The target is an EfeO-type cupredoxin-like domain-containing protein from Rugamonas.

Target sequence: MKKRLLLLLIVCAFVACSRSSSDGVTFIVKNVSTEPLRSMVVHVTGNSYAIGDIEAGASKSVVLHPTSDSHVELAFTDHPRLKVDCYLEYGYGGTLATEITVDRVVAVKDSTIRR

Starting minibinder sequence: QAESEEDEDFFLSYVRRRAENIKSEGLRERFIREASRLAEEFETLAQSEIYRRARRIFDRIYEEEEELLAQ

Structure prediction before any mutation:
């Protein structure tokens, strides 16, 4: 319980200075495999976000700002990119939470909103 | 052509993933049925419009479920 609250606070702190923009989707990646995910980069249309390593069982998050119609792709070392089953555009807000292994997207909780 | 088939398959995967957010089996099946029909429009509508229509279907069904659960 407390760890989830701490992770959310860390994400909010890193994103606070950009809140004046019209959009932004909080994207959460949980590694549900038994291996670390190394050098994760999250790609959307127009922007890429290096979020580092995600240890087995851990989560990381980043706020996404796609510049137009976009899917989300996850790149990390030694495995093909994963495509997240979602659709975003600029003006979207809310939360997109995912669970992944090294080979697949296991779950997507899409709580995104159109502003 | 091959890109169009890949885009359709990805859209159908998206529909099934969104459906997981609907708790009622009946409403989930209705969403899948209604949204999956949009795959027929990939040759006539822009991809962005197909996803917007799928979102409208989802929002309507999800709202109906929330109202039922609030009772």
């Amino acid at each position: 319980m407390k760890k989830r609250l701490l992770l959310l606070l860390i994400v909010c702190a890193f994103v606070a200075c950009s809140r004046s923009s019209s959009d932004g989707v909080t994207f959460i990646v949980k590694n549900v495999s038994t291996e670390p995910l190394r050098s994760m980069v999250v790609h959307v249309t127009g922007n890429s976000y290096a979020i580092g390593d995600i240890e087995a069982g851990a989560s990381k998050s980043v706020v996404l700002h796609p510049t137009s119609d976009s899917h989300v792709e996850l790149a990390f070392t030694d495995h093909p990119r994963l495509k997240v089953d979602c659709y975003l555009e600029y003006g979207y807000g809310g939360t997109l939470a995912t669970e992944i292994t090294v080979d697949r997207v296991v779950a997507v909780k899409d709580s995104t909103i159109r502003r | 052509q091959a890109e169009s088939e890949e885009d359709e398959d990805f859209f159908l995967s998206y529909v099934r993933r969104r459906a997981e957010n609907i708790k009622s089996e009946g409403l989930r099946e209705r969403f899948i049925r209604e949204a999956s029909r949009l795959a027929e429009e990939f040759e006539t509508l822009a991809q962005s419009e197909i996803y917007r229509r799928a979102r409208r279907i989802f929002d309507r069904i999800y709202e109906e479920e929330e109202e039922l659960l609030a009772q």

All structures and binding outcomes here are computational predictions, and none has been measured.

Trial 1. If the binder carried F10V, Y14F and R52M, would it bind more strongly than the starting design, our first incumbent?

Result: No, binding is predicted to weaken greatly. In the incumbent's helix 1, F10 packs against the target's H71, K83, V84 and D85, and Y14 against its C86. In helix 3, R52 forms a salt bridge with the target's E89. The mutations remove a ring, a hydroxyl and a charge, respectively. The variant has no reliable pose, so the costliest change cannot be identified.

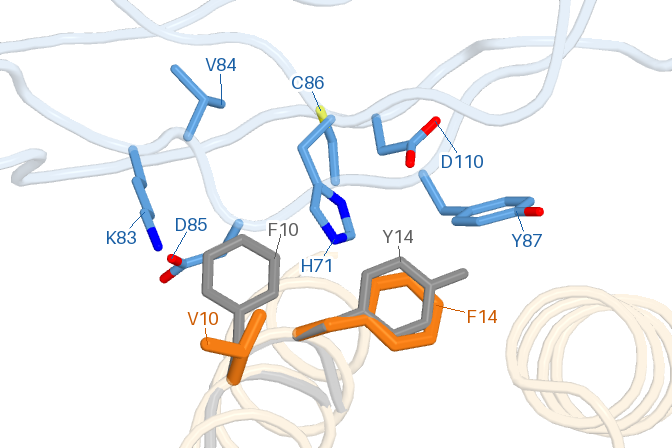
F10V and Y14F laid onto the incumbent's pose near the target's H71 and K83 to Y87, with old side chains gray, new ones orange and target residues blue. The close-ups each come from a single predicted structure, whose polar contacts are dashed; the discussion ignores those that don't recur across predictions.

Trial 2. Are Y51R and R52Q worth making?

Result: Probably not; predicted binding falls sharply. The incumbent's Y51 rests against the target's H71 and Y87. Flexible, charged arginine may be a poor substitute among these rings, and glutamine cannot keep the salt bridge to the target's E89. Both explanations are inferences, since the model cannot place the variant with confidence.

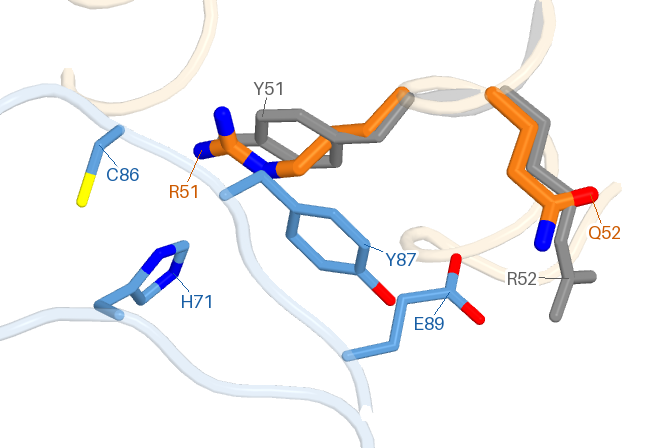
Y51R and R52Q laid onto the incumbent's pose beside the target's H71, C86, Y87 and E89.

Trial 3. Is the effect of E6D, F10Y and N21L on affinity positive, negative or null?

Result: Negative, in the prediction. All lie in helix 1, where E6 has no steady contact and N21 only grazes the target's V108, K109 and D110. F10Y adds a hydroxyl to a packed ring, and N21L puts a nonpolar group near charged residues. Either might hurt, but no dependable pose emerges to show it.

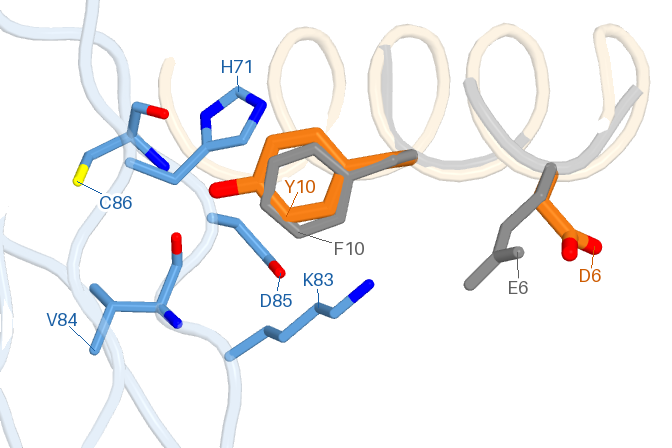
F10Y and E6D laid onto the incumbent's pose, with the target's H71 and K83 to C86.

Trial 4. Is the combination F10E, S13A and Y14W favourable or unfavourable for binding?

Result: Strongly unfavourable, as computed. F10E brings a negative charge near the target's acidic D85, S13A removes the hydroxyl that hydrogen-bonds to that aspartate, and Y14W enlarges the ring at the target's C86. Repulsion or crowding is plausible, though the variant's placement is too uncertain to tell.

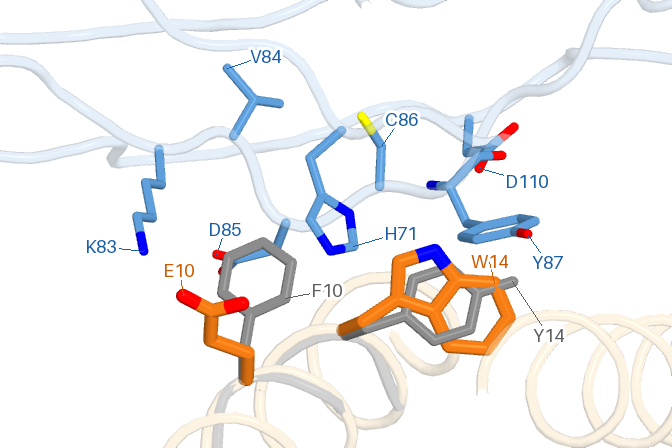
F10E and Y14W laid onto the incumbent's pose near the target's H71, K83 to Y87 and D110.

Trial 5. Do V15I and N21R weaken or strengthen the binder's grip?

Result: They are expected to weaken it. In helix 1, V15 has no lasting target contact, and N21 brushes the target's V108 to D110. Arginine could pair with the target's D110 or be repelled by its K109. No convincing pose appears, and the old contacts do not explain the loss. The starting design remains the incumbent.

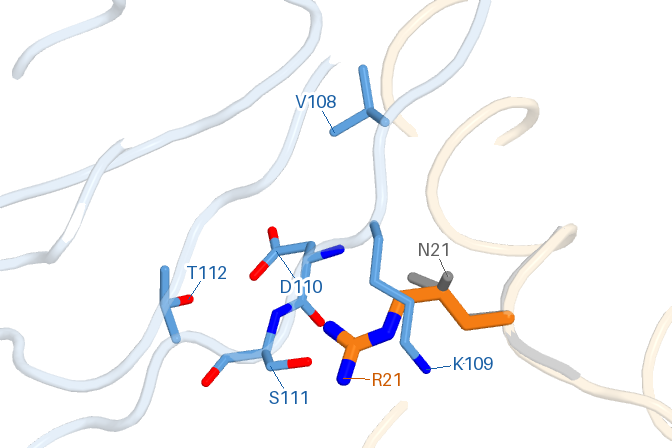
N21R laid onto the incumbent's pose beside the target's V108 to T112.

Trial 6. If the binder carried F10S, R18L and S48R, would its binding get stronger?

Result: Yes, much stronger by prediction, and the pose shifts. S10 gives up the phenylalanine's packing and only skims the target's D85. L18, in helix 1, still packs on the target's D110 but loses the salt bridge. In helix 3, S48 barely reached the target's D69 and Y87, whereas R48 packs on D69, a suitable partner for a positive side chain.

Other contacts rearrange around the target's D85. The binder's S13 loses its hydrogen bond there, R17 trades packing and a salt bridge for a hydrogen bond to the backbone, and Y51 gains packing. The binder's R55 also settles against the target's Y87. The new seating may outweigh the lost salt bridges, but no single mutation can claim the credit. All three carry forward in the new incumbent.

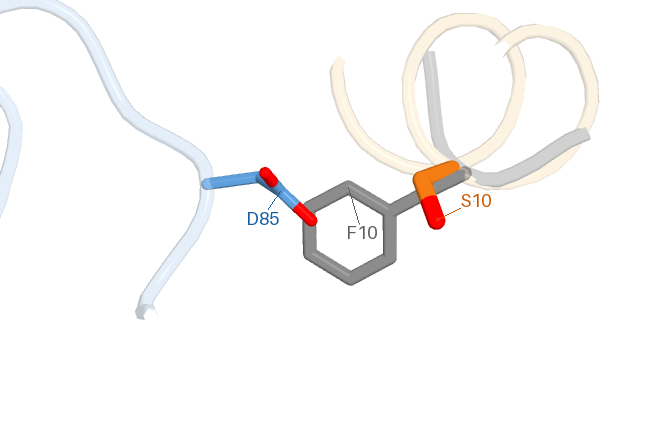
F10S beside the target's D85, with the old binder laid onto the new pose.

Trial 7. Is it worth introducing S13A and Y62R?

Result: Probably not; binding is predicted to fall. Neither position 13 in helix 1 nor position 62 in helix 3 touches the target steadily, before or after. The contacts leave this loss unexplained.

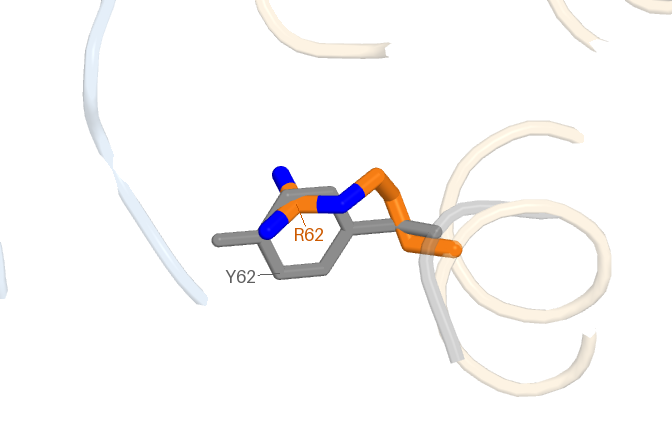
Y62R, with no target residue close enough to be drawn.

Trial 8. Is the effect of L18I, Q47R and D59N on affinity positive, negative or null?

Result: The computed effect is negative. I18 keeps the packing on the target's D110. In helix 3, Q47 grazed the target's K83, while R47 forms a salt bridge with its D85. D59 packed on the target's R114, which neutral N59 hardly reaches. Elsewhere, the binder's R17 and R48 gain packing on the target's D110 and S70, respectively, and R55 gains a salt bridge to D110. Losing the acid beside R114 may matter, and the added salt bridges do not rescue the variant.

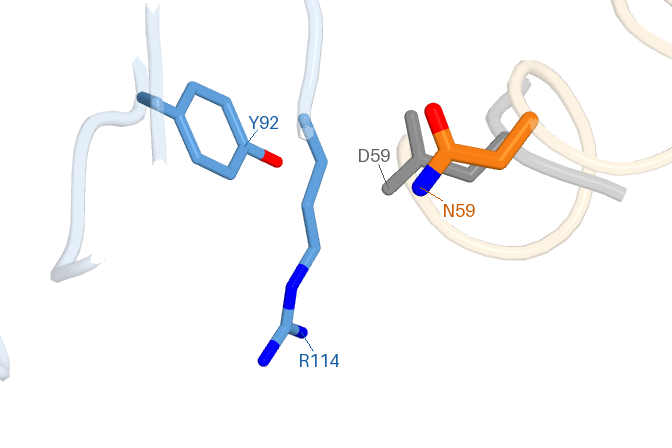
D59N beside the target's Y92 and R114.

Trial 9. Is the combination R17M, R52D and R55Q favourable or unfavourable?

Result: It is predicted to be highly unfavourable. In the incumbent, R17 hydrogen-bonds to the backbone of the target's D85 and packs on its V108. R52 packs on the target's Y87, while R55, in helix 3, lies against the target's Y87 and Y92 and hydrogen-bonds to its T112 side chain and backbone. Arginine offers both a long packing surface and hydrogen-bond donors, which these replacements probably cannot match. The variant has no trustworthy pose.

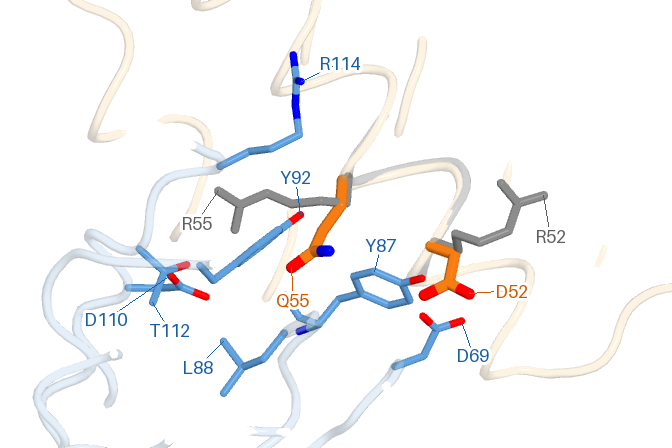
R55Q and R52D laid onto the incumbent's pose near the target's D69, Y87, Y92 and T112.

Trial 10. Do L18M and E63V weaken or strengthen the grip?

Result: They weaken it in the model. M18 packs on the target's D110 just as leucine does, and position 63 in helix 3 has no steady contact in either form. Methionine's flexibility or valine's poor helix-forming tendency might contribute, but the contacts offer no explanation.

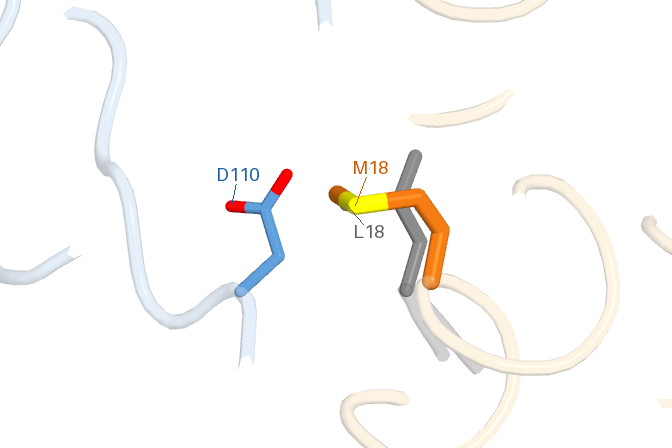
L18M beside the target's D110.

Trial 11. Would the binder hold more tightly with R48Y and R52S?

Result: No, a large drop is predicted. Y48 still packs on the target's D69, and its backbone hydrogen-bonds to the target's Y87. S52 loses the packing on Y87, only brushing it and the target's E89. The binder's S10, Y14 and R55 gain contacts with the target's D85, Y87 and I113, respectively. However, its Y51 leaves D85, R55 leaves Y87, and R56 loses a salt bridge to E89. Removing two positive charges near acidic residues may unsettle helix 3.

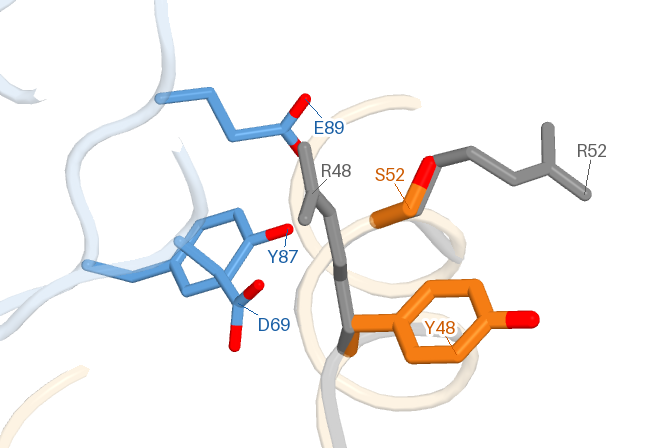
R48Y and R52S near the target's D69, Y87 and E89, with the old binder laid onto the new pose.

Trial 12. Are Y51H and R52W worth trying?

Result: Probably not; expected binding falls steeply. The incumbent's Y51 packs on the target's D85 and Y87, and R52 also leans on Y87. Histidine offers a smaller ring, while tryptophan is bulky and uncharged. They may fit poorly around Y87, though the model finds no secure pose to confirm this.

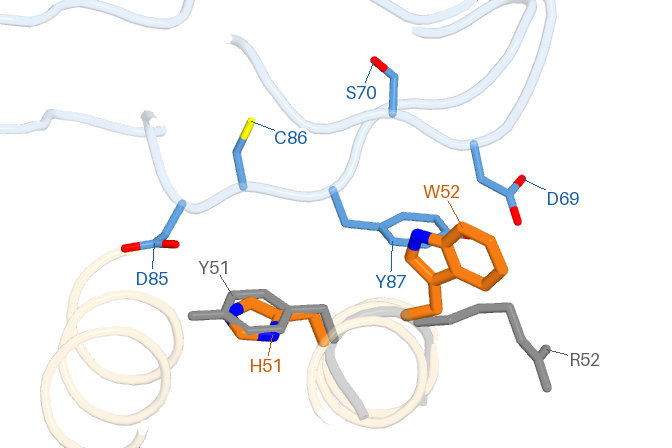
R52W and Y51H laid onto the incumbent's pose near the target's D69, D85 and Y87.

Trial 13. Is the effect of R48S and E67A on affinity positive, negative or null?

Result: Negative, by prediction. Restoring serine at position 48 removes the packing on the target's D69 and leaves only a faint touch on its Y87. Position 67, late in helix 3, has no steady contact either way. This suggests that R48 helps, although E67A prevents a clean attribution.

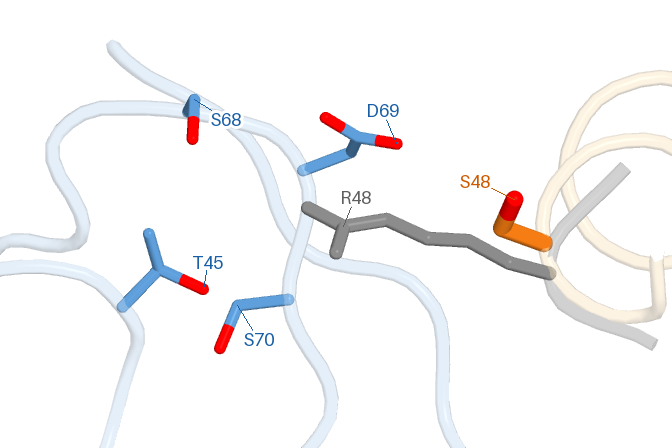
R48S near the target's T45, S68, D69 and S70.

Trial 14. Is the combination R17K, R52Q and E63D favourable or unfavourable?

Result: Very unfavourable, as modelled. K17 keeps the charge but loses the hydrogen bond to the target's D85 backbone and scarcely meets its V108. Q52 retains packing on the target's Y87 and adds a hydrogen bond to it, while position 63 still has no steady contact. The binder's Y51 also loses its packing on D85. Arginine's shape may matter at position 17 and its charge at 52, but the effects cannot be separated.

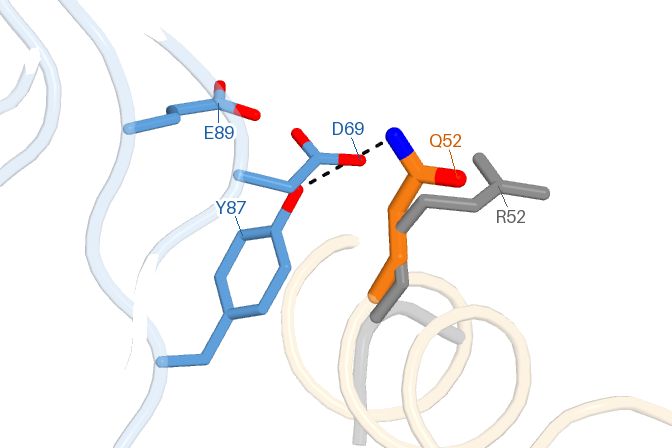
R52Q beside the target's D69, Y87 and E89.

Trial 15. Do Y14V, L18N and R55S weaken or strengthen the grip?

Result: They are predicted to weaken it severely. Y14V removes the ring resting on the target's C86, and L18N replaces nonpolar packing on its D110 with an amide. Serine at 55 is probably too short to span the target's Y87, Y92 and T112. With no credible pose for the variant, these reasons remain conjecture.

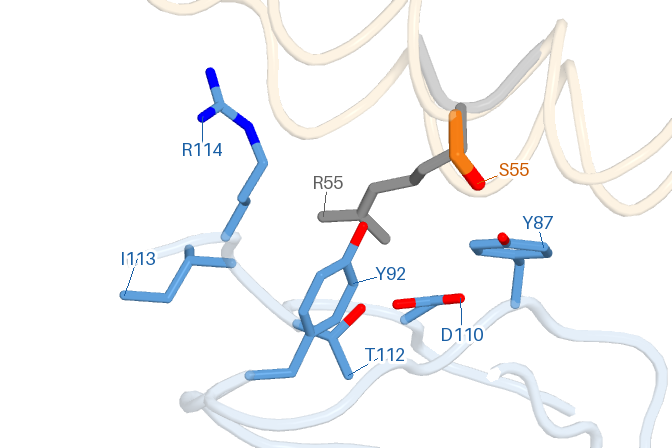
R55S laid onto the incumbent's pose near the target's Y87, Y92, T112 and R114.

Trial 16. If the binder carried D9R and S13A, would its binding get stronger?

Result: Yes, a gain is predicted, and this variant becomes the incumbent. Neither helix 1 position has a steady target contact before or after, so contacts do not explain it. Alanine favours helices, and D9R makes the binder less negative near an acidic target surface; either could help indirectly. S13A also appears in the losses of trials 4 and 7, with different partners, so its own effect is unresolved.

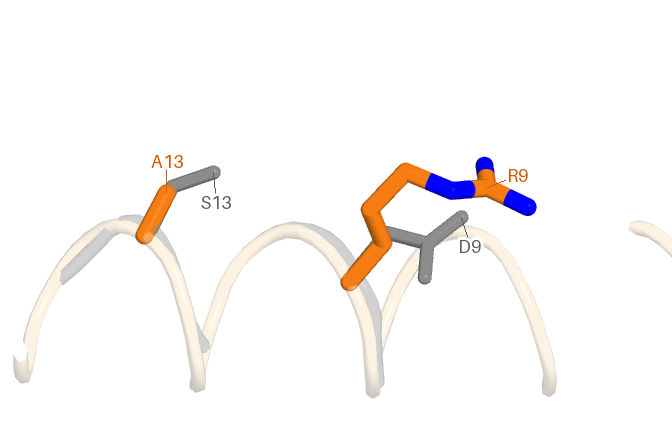
D9R and S13A, with no target residue close enough to be drawn.

The best design overall carries D9R, F10S, S13A, R18L and S48R. It has a confidently modelled interface and is predicted to bind far better than the start.

Final sequence: QAESEEDERSFLAYVRRLAENIKSEGLRERFIREASRLAEEFETLAQREIYRRARRIFDRIYEEEEELLAQ

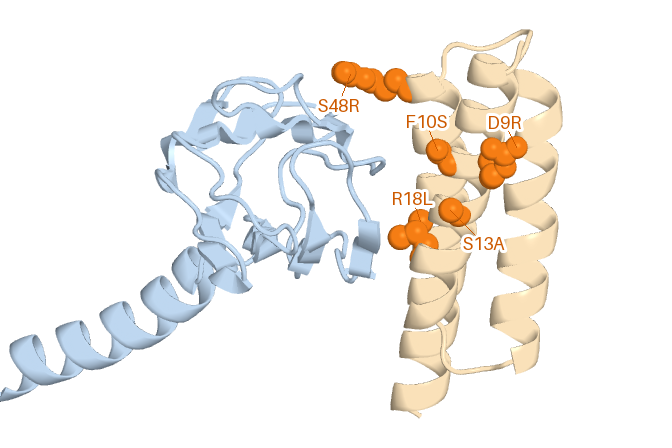
The final complex, with the target pale blue, the binder pale orange and side chains that differ from the start as orange spheres.

For this target, the predictions favour a helix 3 rich in arginine and tyrosine. The binder's R48 packs on the target's D69 and hydrogen-bonds to its backbone. Y51, R52 and R55 surround the target's Y87, with Y51 also reaching its D85, and R55 its Y92 and T112. The binder's R56 pairs with the target's E89, though it sits near the like-charged R114. Acidic D59 packs on that R114, and the binder's Y62 on the target's I113.

On helix 1, the predictions favour tyrosine at 14 against the target's C86, arginine at 17 for its D85 backbone and V108, and leucine at 18 against its D110. Asparagine at 21 hydrogen-bonds to the target's D110 backbone and S111, and a small serine suffices at 10.

The predictions discourage replacing the binder's Y14, R17, Y51, R52 or R55, since every variant that does so loses heavily, though always with other mutations present. They also discourage assuming that a conservative swap is harmless or that another salt bridge means a better design.